The starting design was a nanobody, set against the ribosomal silencing factor RsfS from a Planctomycetota bacterium. Nobody made or tested any of these binders: every structure and outcome here was computed.

The target sequence: MTHGKSGAQAASTPQESTPSYSPARLAHAVGDLILDKKGENLVVIDVEKVTSLADLIVVATGTSRRHVLAMATEIHAMAKQKGLPLLGEEGLDQGWWILIDLGDVVVHIMQAEAREYYDLEAIWGDGEVVRRMGPDDVVA

The starting nanobody, numbered sequentially like the target rather than by an antibody scheme: QVQLQESGGGLVQAGGSLRLSCAASGSIFGNSYTGWYRQAPGKQREFVAISFEQSDLEAGSVKGRFTISRDNAKNTVYLQMNSLEPEDTAVYYCNVFQNDQFYWGQGTQVTVSA

This is the structural model for those sequences.
Amino acid sequence: MTHGKSGAQAASTPQESTPSYSPARLAHAVGDLILDKKGENLVVIDVEKVTSLADLIVVATGTSRRHVLAMATEIHAMAKQKGLPLLGEEGLDQGWWILIDLGDVVVHIMQAEAREYYDLEAIWGDGEVVRRMGPDDVVA
Amino acid sequence: QVQLQESGGGLVQAGGSLRLSCAASGSIFGNSYTGWYRQAPGKQREFVAISFEQSDLEAGSVKGRFTISRDNAKNTVYLQMNSLEPEDTAVYYCNVFQNDQFYWGQGTQVTVSA
């Protein structure tokens, strides 16, 4: 008795990157990249009803100047490689708080001190938090 | 070493305007972060506004009413405050972050009467 090809195929495949970027998909792709690079306290805020400057804000914390710059570099590379808009970037010289303008999505990568002093969730408090990864911070 | 001194505070009626100035004793670099905080009696210090190289952000409570600006030739940071409300009453502080150094001013009192 010969056996046929049977059995469940339980292969997980890597997530395929697609060129179709809605603002939400872009924001989550940025968030995934940040978490892959060990970024902390990721928050994604839908601000479409709050401002015309962006649809979503992505906020993350880095543990050092080097860590913040590394995440910014990876996001920059992803935008270039995938043909995403890169309308501007600020703060690279200091590496304390970096702003990356991807058009529909604006990314803030901050060292912990900057994150504590500039409470971006309060700035965008009228927005809707649609993603949060990491423990809630206690305000010191 | 940078030392910051705020001025332009005072008493104003609701609906009025004030312009705060923050004079620096040393150069404020173009790539610095400059900002304003405020603290009312018995409350925690809260963020008001920050200016990046080319971008400005304001807290939601002051959005559309307050505008941060700076004049690097005069080493001065400004906060234009319009449509003032009694809830804006506080001591206002400026700050600058540059070259891994965070500098604070001594504060100026703003009082908004009903």

The nanobody lay across the target's W96 and W97, with CDR1 reaching the D93–Q94 loop and CDR3 touching Q94 and W96. CDR2 hydrogen-bonded to the target's strand at E90. Beside these loops, the binder's framework residues Y37, F47 and W104 covered the target's Y117, Y118 and I123.

## Mutant 1: Q54R, S55T, F97Y

In CDR2, Q54 and S55 both hydrogen-bonded to the target's E90 through their backbones, and S55 also used its hydroxyl. In CDR3, F97 rested against the target's W96.

This mutant was thought to be better able to bind, and it became the working design. The bonds from positions 54 and 55 survived, Y97 stayed on the target's W96, and T55 now reached the target's L99. Threonine keeps serine's hydroxyl while adding a methyl, which plausibly suited that spot, though no replacement could be credited alone.

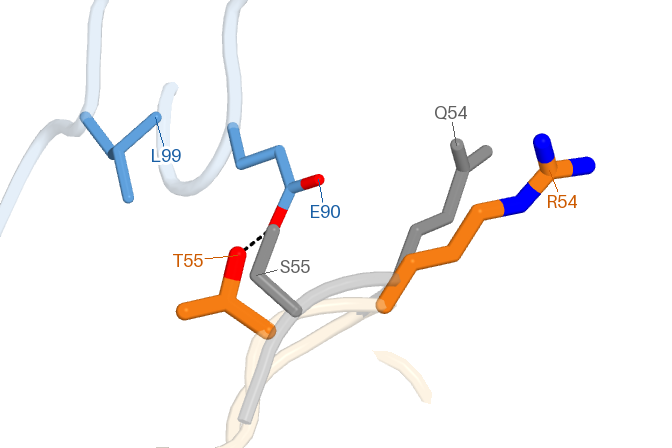
The binder's S55T and Q54R beside the target's E90 and L99, with old side chains gray, new ones orange and target residues blue. Only one of the repeated predictions is pictured each time, with dashes for its possible hydrogen bonds; the text goes by what most predictions agree on, which may be fewer bonds.

## Mutant 2: Y33L, I50M

Y33 in CDR1 touched the target's Q94, W96 and W97 and hydrogen-bonded to the backbone of G91 and W97. I50 in CDR2 lay against the target's W97 and Y118.

The predicted outcome was a large loss of affinity, with no reliable placement of the binder. Both side chains stayed hydrophobic, so changing the shape of two central residues together may have spoiled the fit.

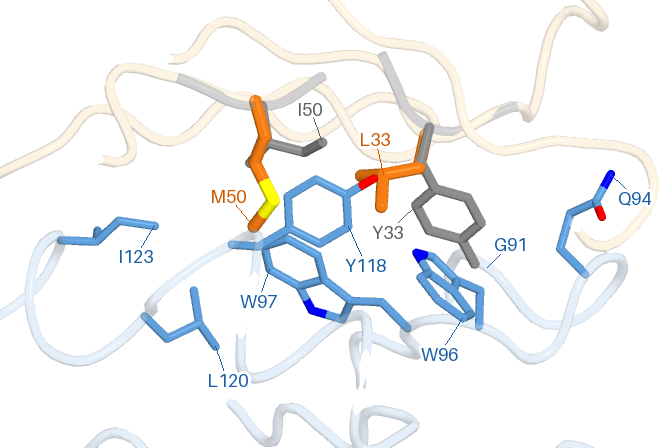
Y33L and I50M, overlaid on the earlier pose, near the target's W96, W97 and Y118.

## Mutant 3: Y33Q, F52V, Q98N

Besides Y33, this changed F52 in CDR2, which covered the target's E90, G91, W97 and L99, and Q98 in CDR3, which only grazed the target's Q94.

Honestly, the prediction looked like a step backward. Q33 kept both tryptophan contacts and the bond to the target's W97 backbone, but lost G91 and Q94. V52 no longer reached the target's G91 or L99, and the binder's N31 let go of Q94. Shrinking two aromatics together probably left the surface less well covered.

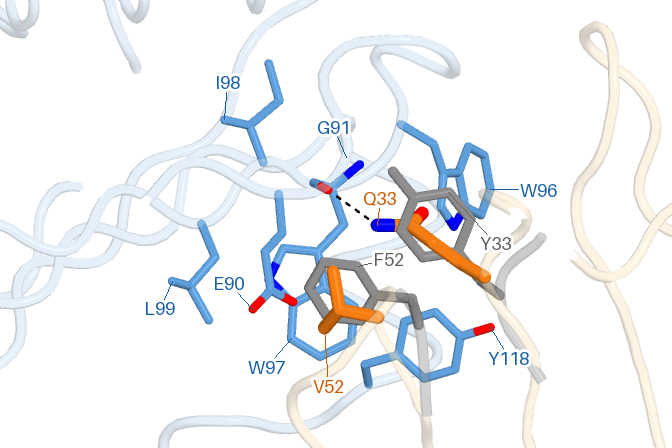
Y33Q and F52V among the target's E90, G91, W96, W97 and L99.

## Mutant 4: L57F, F102L

L57 in CDR2 touched the target's W97 and I123, while F102 in CDR3 leaned on the target's Y117.

According to the prediction, this mutant bound about as well as the working design, which was retained. F57 additionally reached the target's L99, H108 and W124, and L102 still met Y117. The wider contact brought no net benefit, suggesting that both sites accepted either hydrophobic side chain.

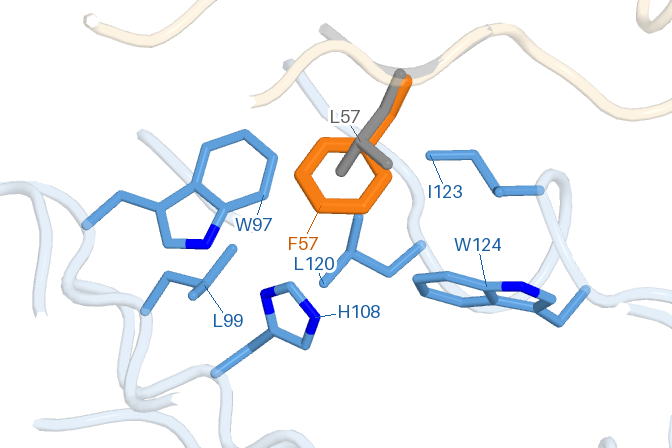
L57F with the target's W97, L99, H108, I123 and W124.

## Mutant 5: Y33P, E58Y

Proline replaced Y33, with its tryptophan contacts and hydrogen bonds. Tyrosine replaced E58, a CDR2 residue that just brushed the target's I123.

Once these were introduced, the modelled interaction weakened sharply, and the binder's position became uncertain. Proline removes a hydroxyl and constrains the backbone, while tyrosine adds bulk at the rim. The pair did not reveal which mattered.

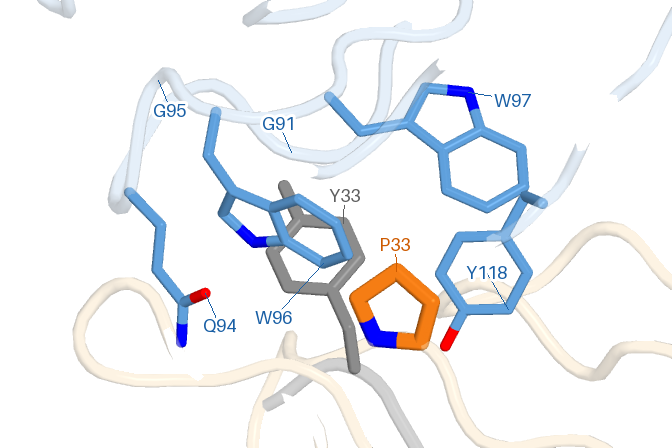
Y33P near the target's G91, Q94, W96 and W97.

## Mutant 6: E58D, N95Y, Y97K

E58 had only marginal contact with the target's I123, as did CDR3's N95 with the target's Y118. The binder's Y97 lay on the target's W96.

By the model's reckoning, this was a far weaker binder, with no dependable docking arrangement. Lysine may have been a poor substitute for a ring against tryptophan, and tyrosine may have crowded a space that asparagine fitted.

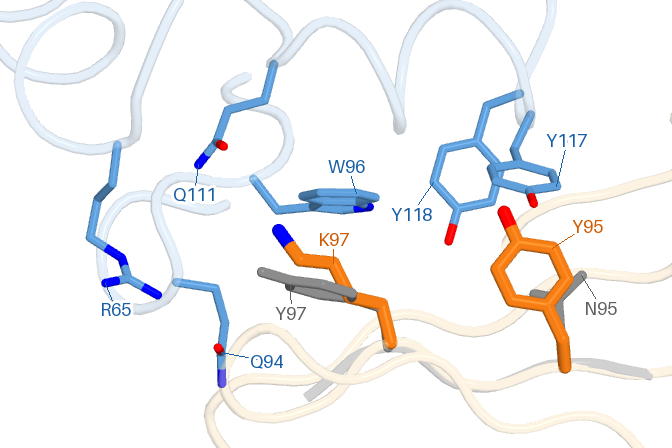
Y97K and N95Y, overlaid on the earlier pose, near the target's W96, Y117 and Y118.

## Mutant 7: T55I, A59K

T55 hydrogen-bonded to the target's E90 and touched L99. A59, also in CDR2, sat at the fringe of the target's I123.

The mutant was thought to be much less able to bind, and could not be placed with confidence. Isoleucine lacks the hydroxyl that serine and threonine had offered the target's carboxylate, a likely cost, although the long, charged K59 could also have interfered.

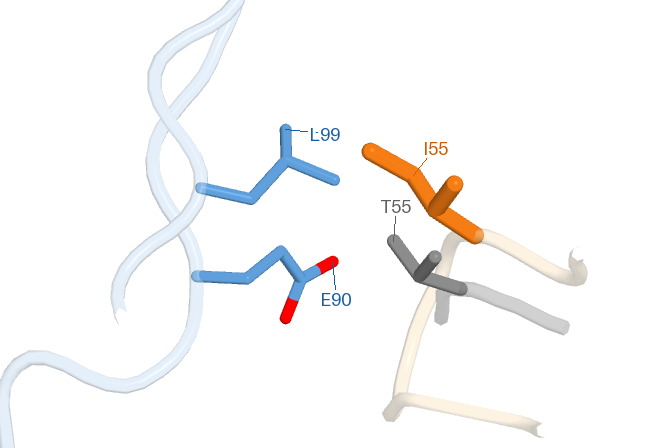
T55I beside the target's E90 and L99.

## Mutant 8: N31P, Y33V, Y97I

N31 in CDR1 touched the target's D93 and hydrogen-bonded to Q94. The binder's Y33 and Y97 both met the target's W96.

The forecast was a steep loss of affinity, without a trustworthy complex. Removing a polar contact and both rings around the target's W96 may have stripped too much from one patch.

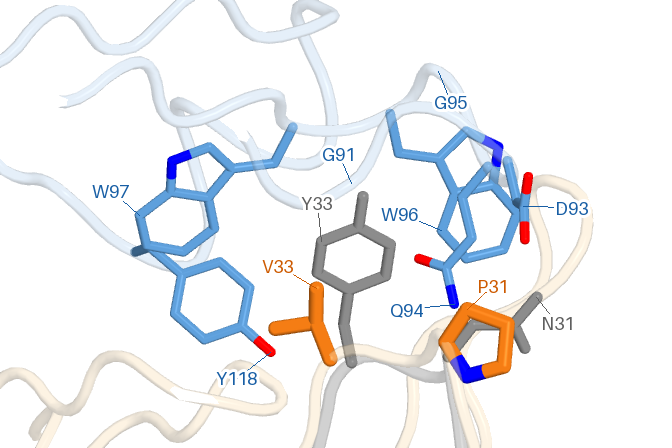
Y33V and N31P near the target's D93, Q94, W96 and W97.

## Mutant 9: Y33P, F52R, T55W

The binder's Y33 and F52 shared the target's G91 and W97, while T55 held the target's E90.

Frankly, this looked like a long step backward in the prediction, which found no convincing way to seat the binder. Arginine brought charge to a largely hydrophobic spot, and tryptophan exchanged a small hydroxyl for considerable bulk. Either could have disrupted CDR2, leaving proline's part unclear.

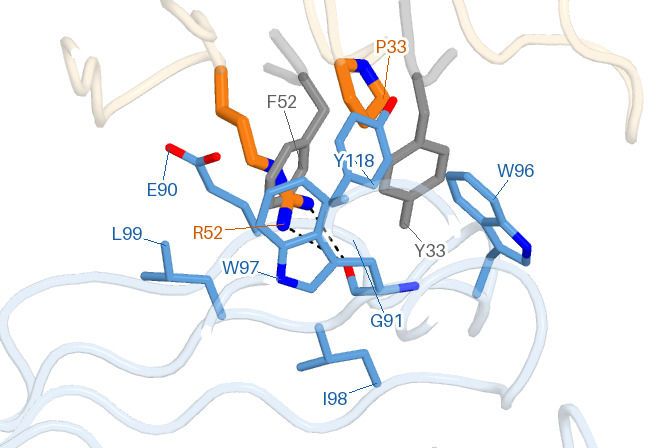
Y33P and F52R among the target's E90, G91, W97 and L99.

## Mutant 10: F52L, Y97F, F102L

The binder's F52 spanned the target's E90, G91, W97 and L99. Its Y97 met the target's W96, and its F102 met Y117.

According to the prediction, binding hardly differed, so the working design stood. L52 gave up the target's E90 and G91 but kept W97 and L99. F97 added the target's Q94 and L102 added W96, while the side chains of the binder's N31 and Y33 lost Q94. Gains and losses apparently balanced.

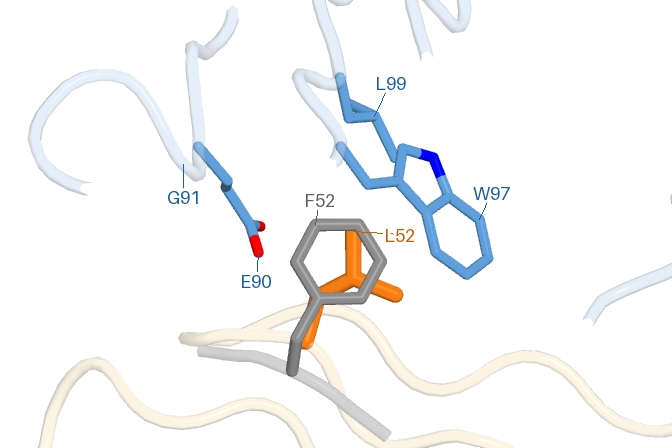
F52L with the target's E90, G91, W97 and L99.

## Mutant 11: N31L, Y33A, E53T

The binder's N31 and Y33 engaged the target's loop around Q94. E53 in CDR2 lay against the target's E90 and hydrogen-bonded to the G91 backbone.

With these introduced, the computed interaction became much weaker, and no clear binding position emerged. Leucine's side chain cannot hydrogen-bond, alanine covers little, and threonine is shorter than glutamate, so several holds on this loop may have gone together.

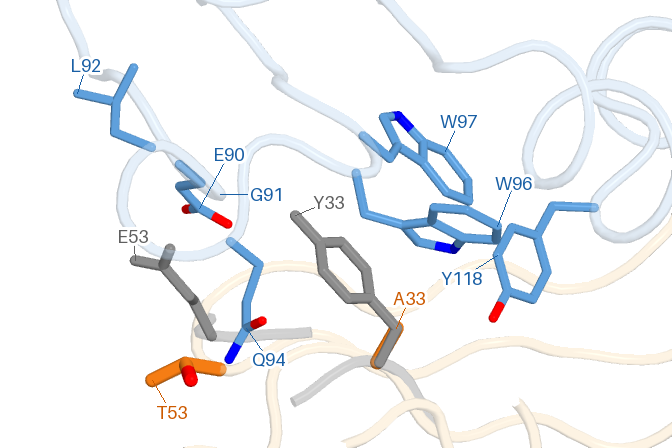
Y33A and E53T, overlaid on the earlier pose, near the target's E90, G91, W96 and W97.

## Mutant 12: F52N, Y97K, F102W

Three binder rings changed: F52 on the target's W97 and L99, Y97 on its W96, and F102 on its Y117.

The model reckoned this a far weaker binder and could not settle its placement. Asparagine and lysine put polar groups where hydrophobic contacts had been, a plausible cause, though the larger W102 could also have contributed.

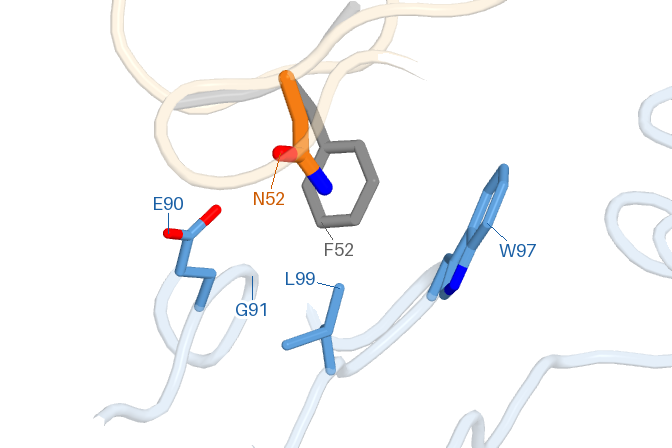
F52N, overlaid on the earlier pose, beside the target's E90, G91, W97 and L99.

## Mutant 13: Y33G, I50T, D100G

The binder's Y33 and I50 both touched the target's W97, with I50 also meeting Y118. D100 in CDR3 formed a salt bridge with the target's R65.

This mutant was expected to be far less able to bind, and its docking was unreliable. Two glycines may have loosened the loops, while threonine offered less hydrophobic surface to the target's aromatics.

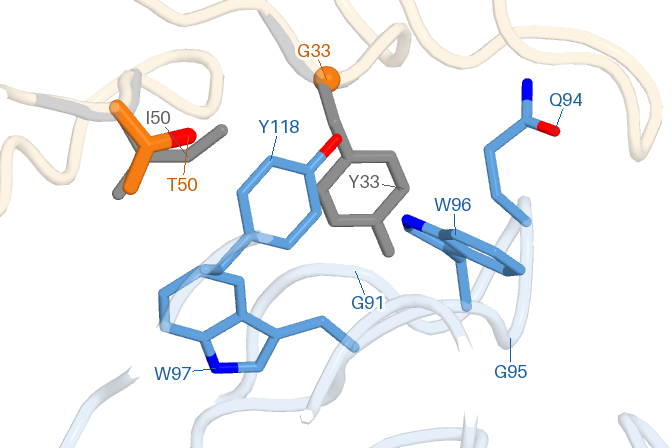
Y33G and I50T, overlaid on the earlier pose, near the target's W96, W97 and Y118.

## Mutant 14: N31T, F52L, F102L

The binder's N31 contacted the target's D93 and Q94, its F52 covered the patch around the target's W97 and L99, and its F102 touched Y117.

The predicted outcome was a gain of affinity, making this the working design. T31 hydrogen-bonded to both D93 and Q94 of the target, and the leucines kept the target's W97, L99 and Y117 covered. The binder's E53 also regained a backbone bond to E90. Mutant 10 had carried the same leucines without a gain, pointing to T31, the retained Y97, or both.

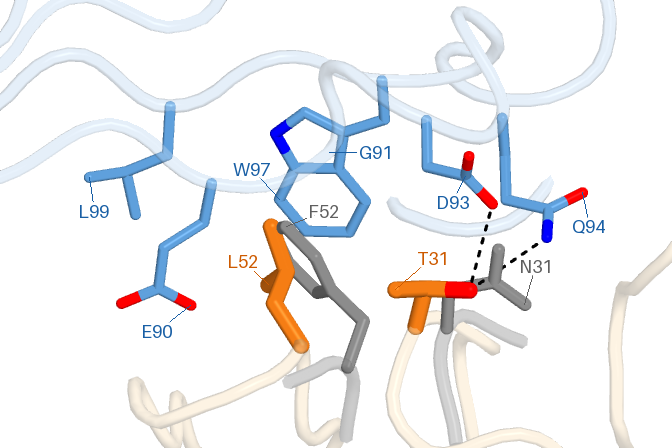
F52L and N31T with the target's D93, Q94, W97 and L99.

## Mutant 15: Y33P, D100E

The binder's Y33 now touched the target's G91, Q94, W96 and W97 and still made its hydrogen bonds. D100 remained paired with the target's R65.

Honestly, the prediction looked like an improvement, and both replacements entered the working design. P33 touched only the target's Q94 and W96, and E100 merely skimmed R65 and Q94. The binder's T31 lost its bond to Q94, but Y97 reached that residue, and L102 gained the target's W96 and E113.

With hydrogen bonds and a salt bridge gone, the contacts did not readily explain the gain. Proline may have steadied CDR1 or let CDR3 settle closer. Its poor showing in mutants 5 and 9 could have reflected the accompanying replacements or the earlier background.

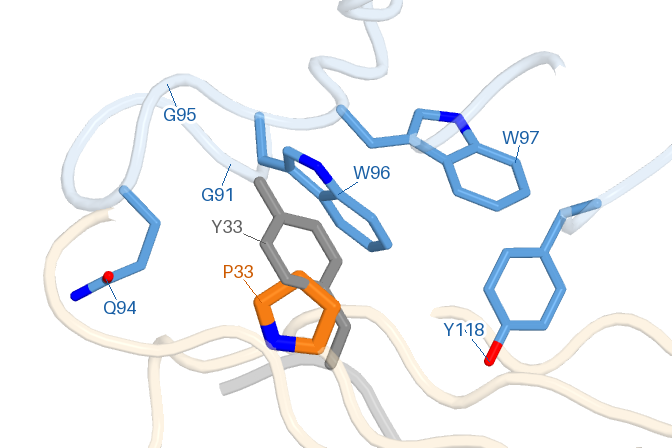
Y33P beside the target's G91, Q94, W96 and W97.

## Mutant 16: L57F, N99D, Q101V

The binder's L57 touched the target's W97 and I123. In CDR3, N99 bonded through its backbone to the target's Q94, and Q101 had no lasting contact.

According to the prediction, binding was essentially unchanged, and the working design stayed. F57 traded the target's I123 for L99 and H108, D99 kept the backbone bond, and V101 remained uninvolved. Backbone bonds often tolerate a different side chain, which probably explained the indifference at position 99.

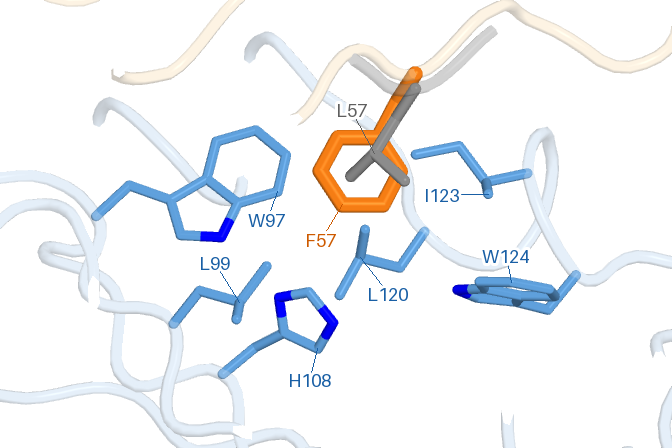
L57F with the target's W97, L99, H108 and I123.

## Mutant 17: P33L, G35W, A59T

The binder's P33 rested on the target's Q94 and W96. G35 in CDR1 scarcely met the target's Y118, and A59 bordered its A122 and I123.

Once these were introduced, the modelled interaction weakened greatly, leaving no credible arrangement. Tryptophan probably could not fit where glycine had sat, although leucine at 33 had also appeared in an earlier heavy loss.

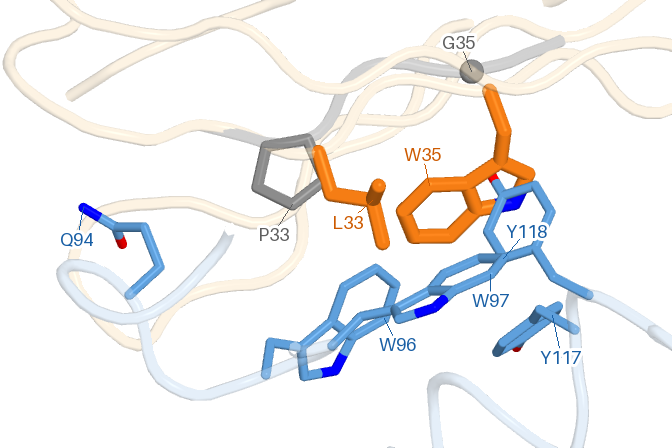
P33L and G35W, overlaid on the earlier pose, near the target's Q94, W96 and Y118.

## What the predictions favored

The best design was mutant 15, carrying N31T, Y33P, F52L, Q54R, S55T, F97Y, D100E and F102L. It was predicted to bind far better than the start, with moderate confidence in its interface.

Its sequence: QVQLQESGGGLVQAGGSLRLSCAASGSIFGTSPTGWYRQAPGKQREFVAISLERTDLEAGSVKGRFTISRDNAKNTVYLQMNSLEPEDTAVYYCNVYQNEQLYWGQGTQVTVSA

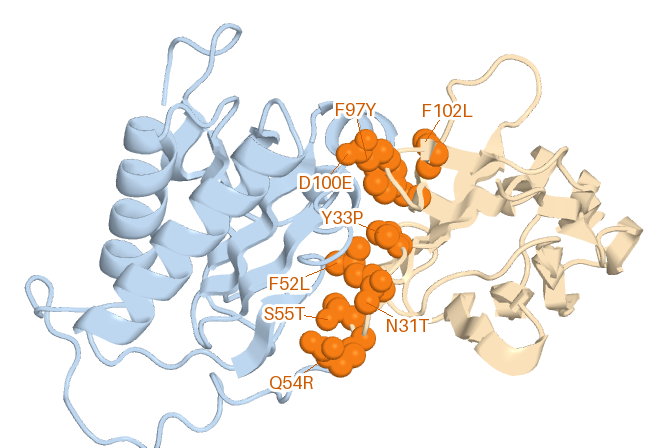
The whole final complex, with the target pale blue, the binder pale orange and side chains that differ from the start as orange spheres.

The predictions favored hydrophobic cover over the target's W96, W97, L99, Y117, Y118 and I123. In the binder, that meant isoleucine at 50, leucine or phenylalanine at 52, 57 and 102, and an aromatic ring at 97, supported by the unchanged framework residues Y37, F47 and W104. Position 33 accommodated tyrosine or, in the right company, proline.

Around that center, they favored polar anchors: binder backbone bonds from 53–55 to the target's E90 and from 99 to its Q94, a small hydroxyl-bearing residue at 55, and threonine at 31 facing the target's D93. The salt bridge to the target's R65 appeared dispensable.

Although always tested in combination, the changes to avoid were polar or charged replacements at binder positions 50, 52 and 97, loss of hydrogen-bonding side chains at 31 and 55, and bulky rings at 35, 58 and 95, where slight contact did not necessarily mean spare room.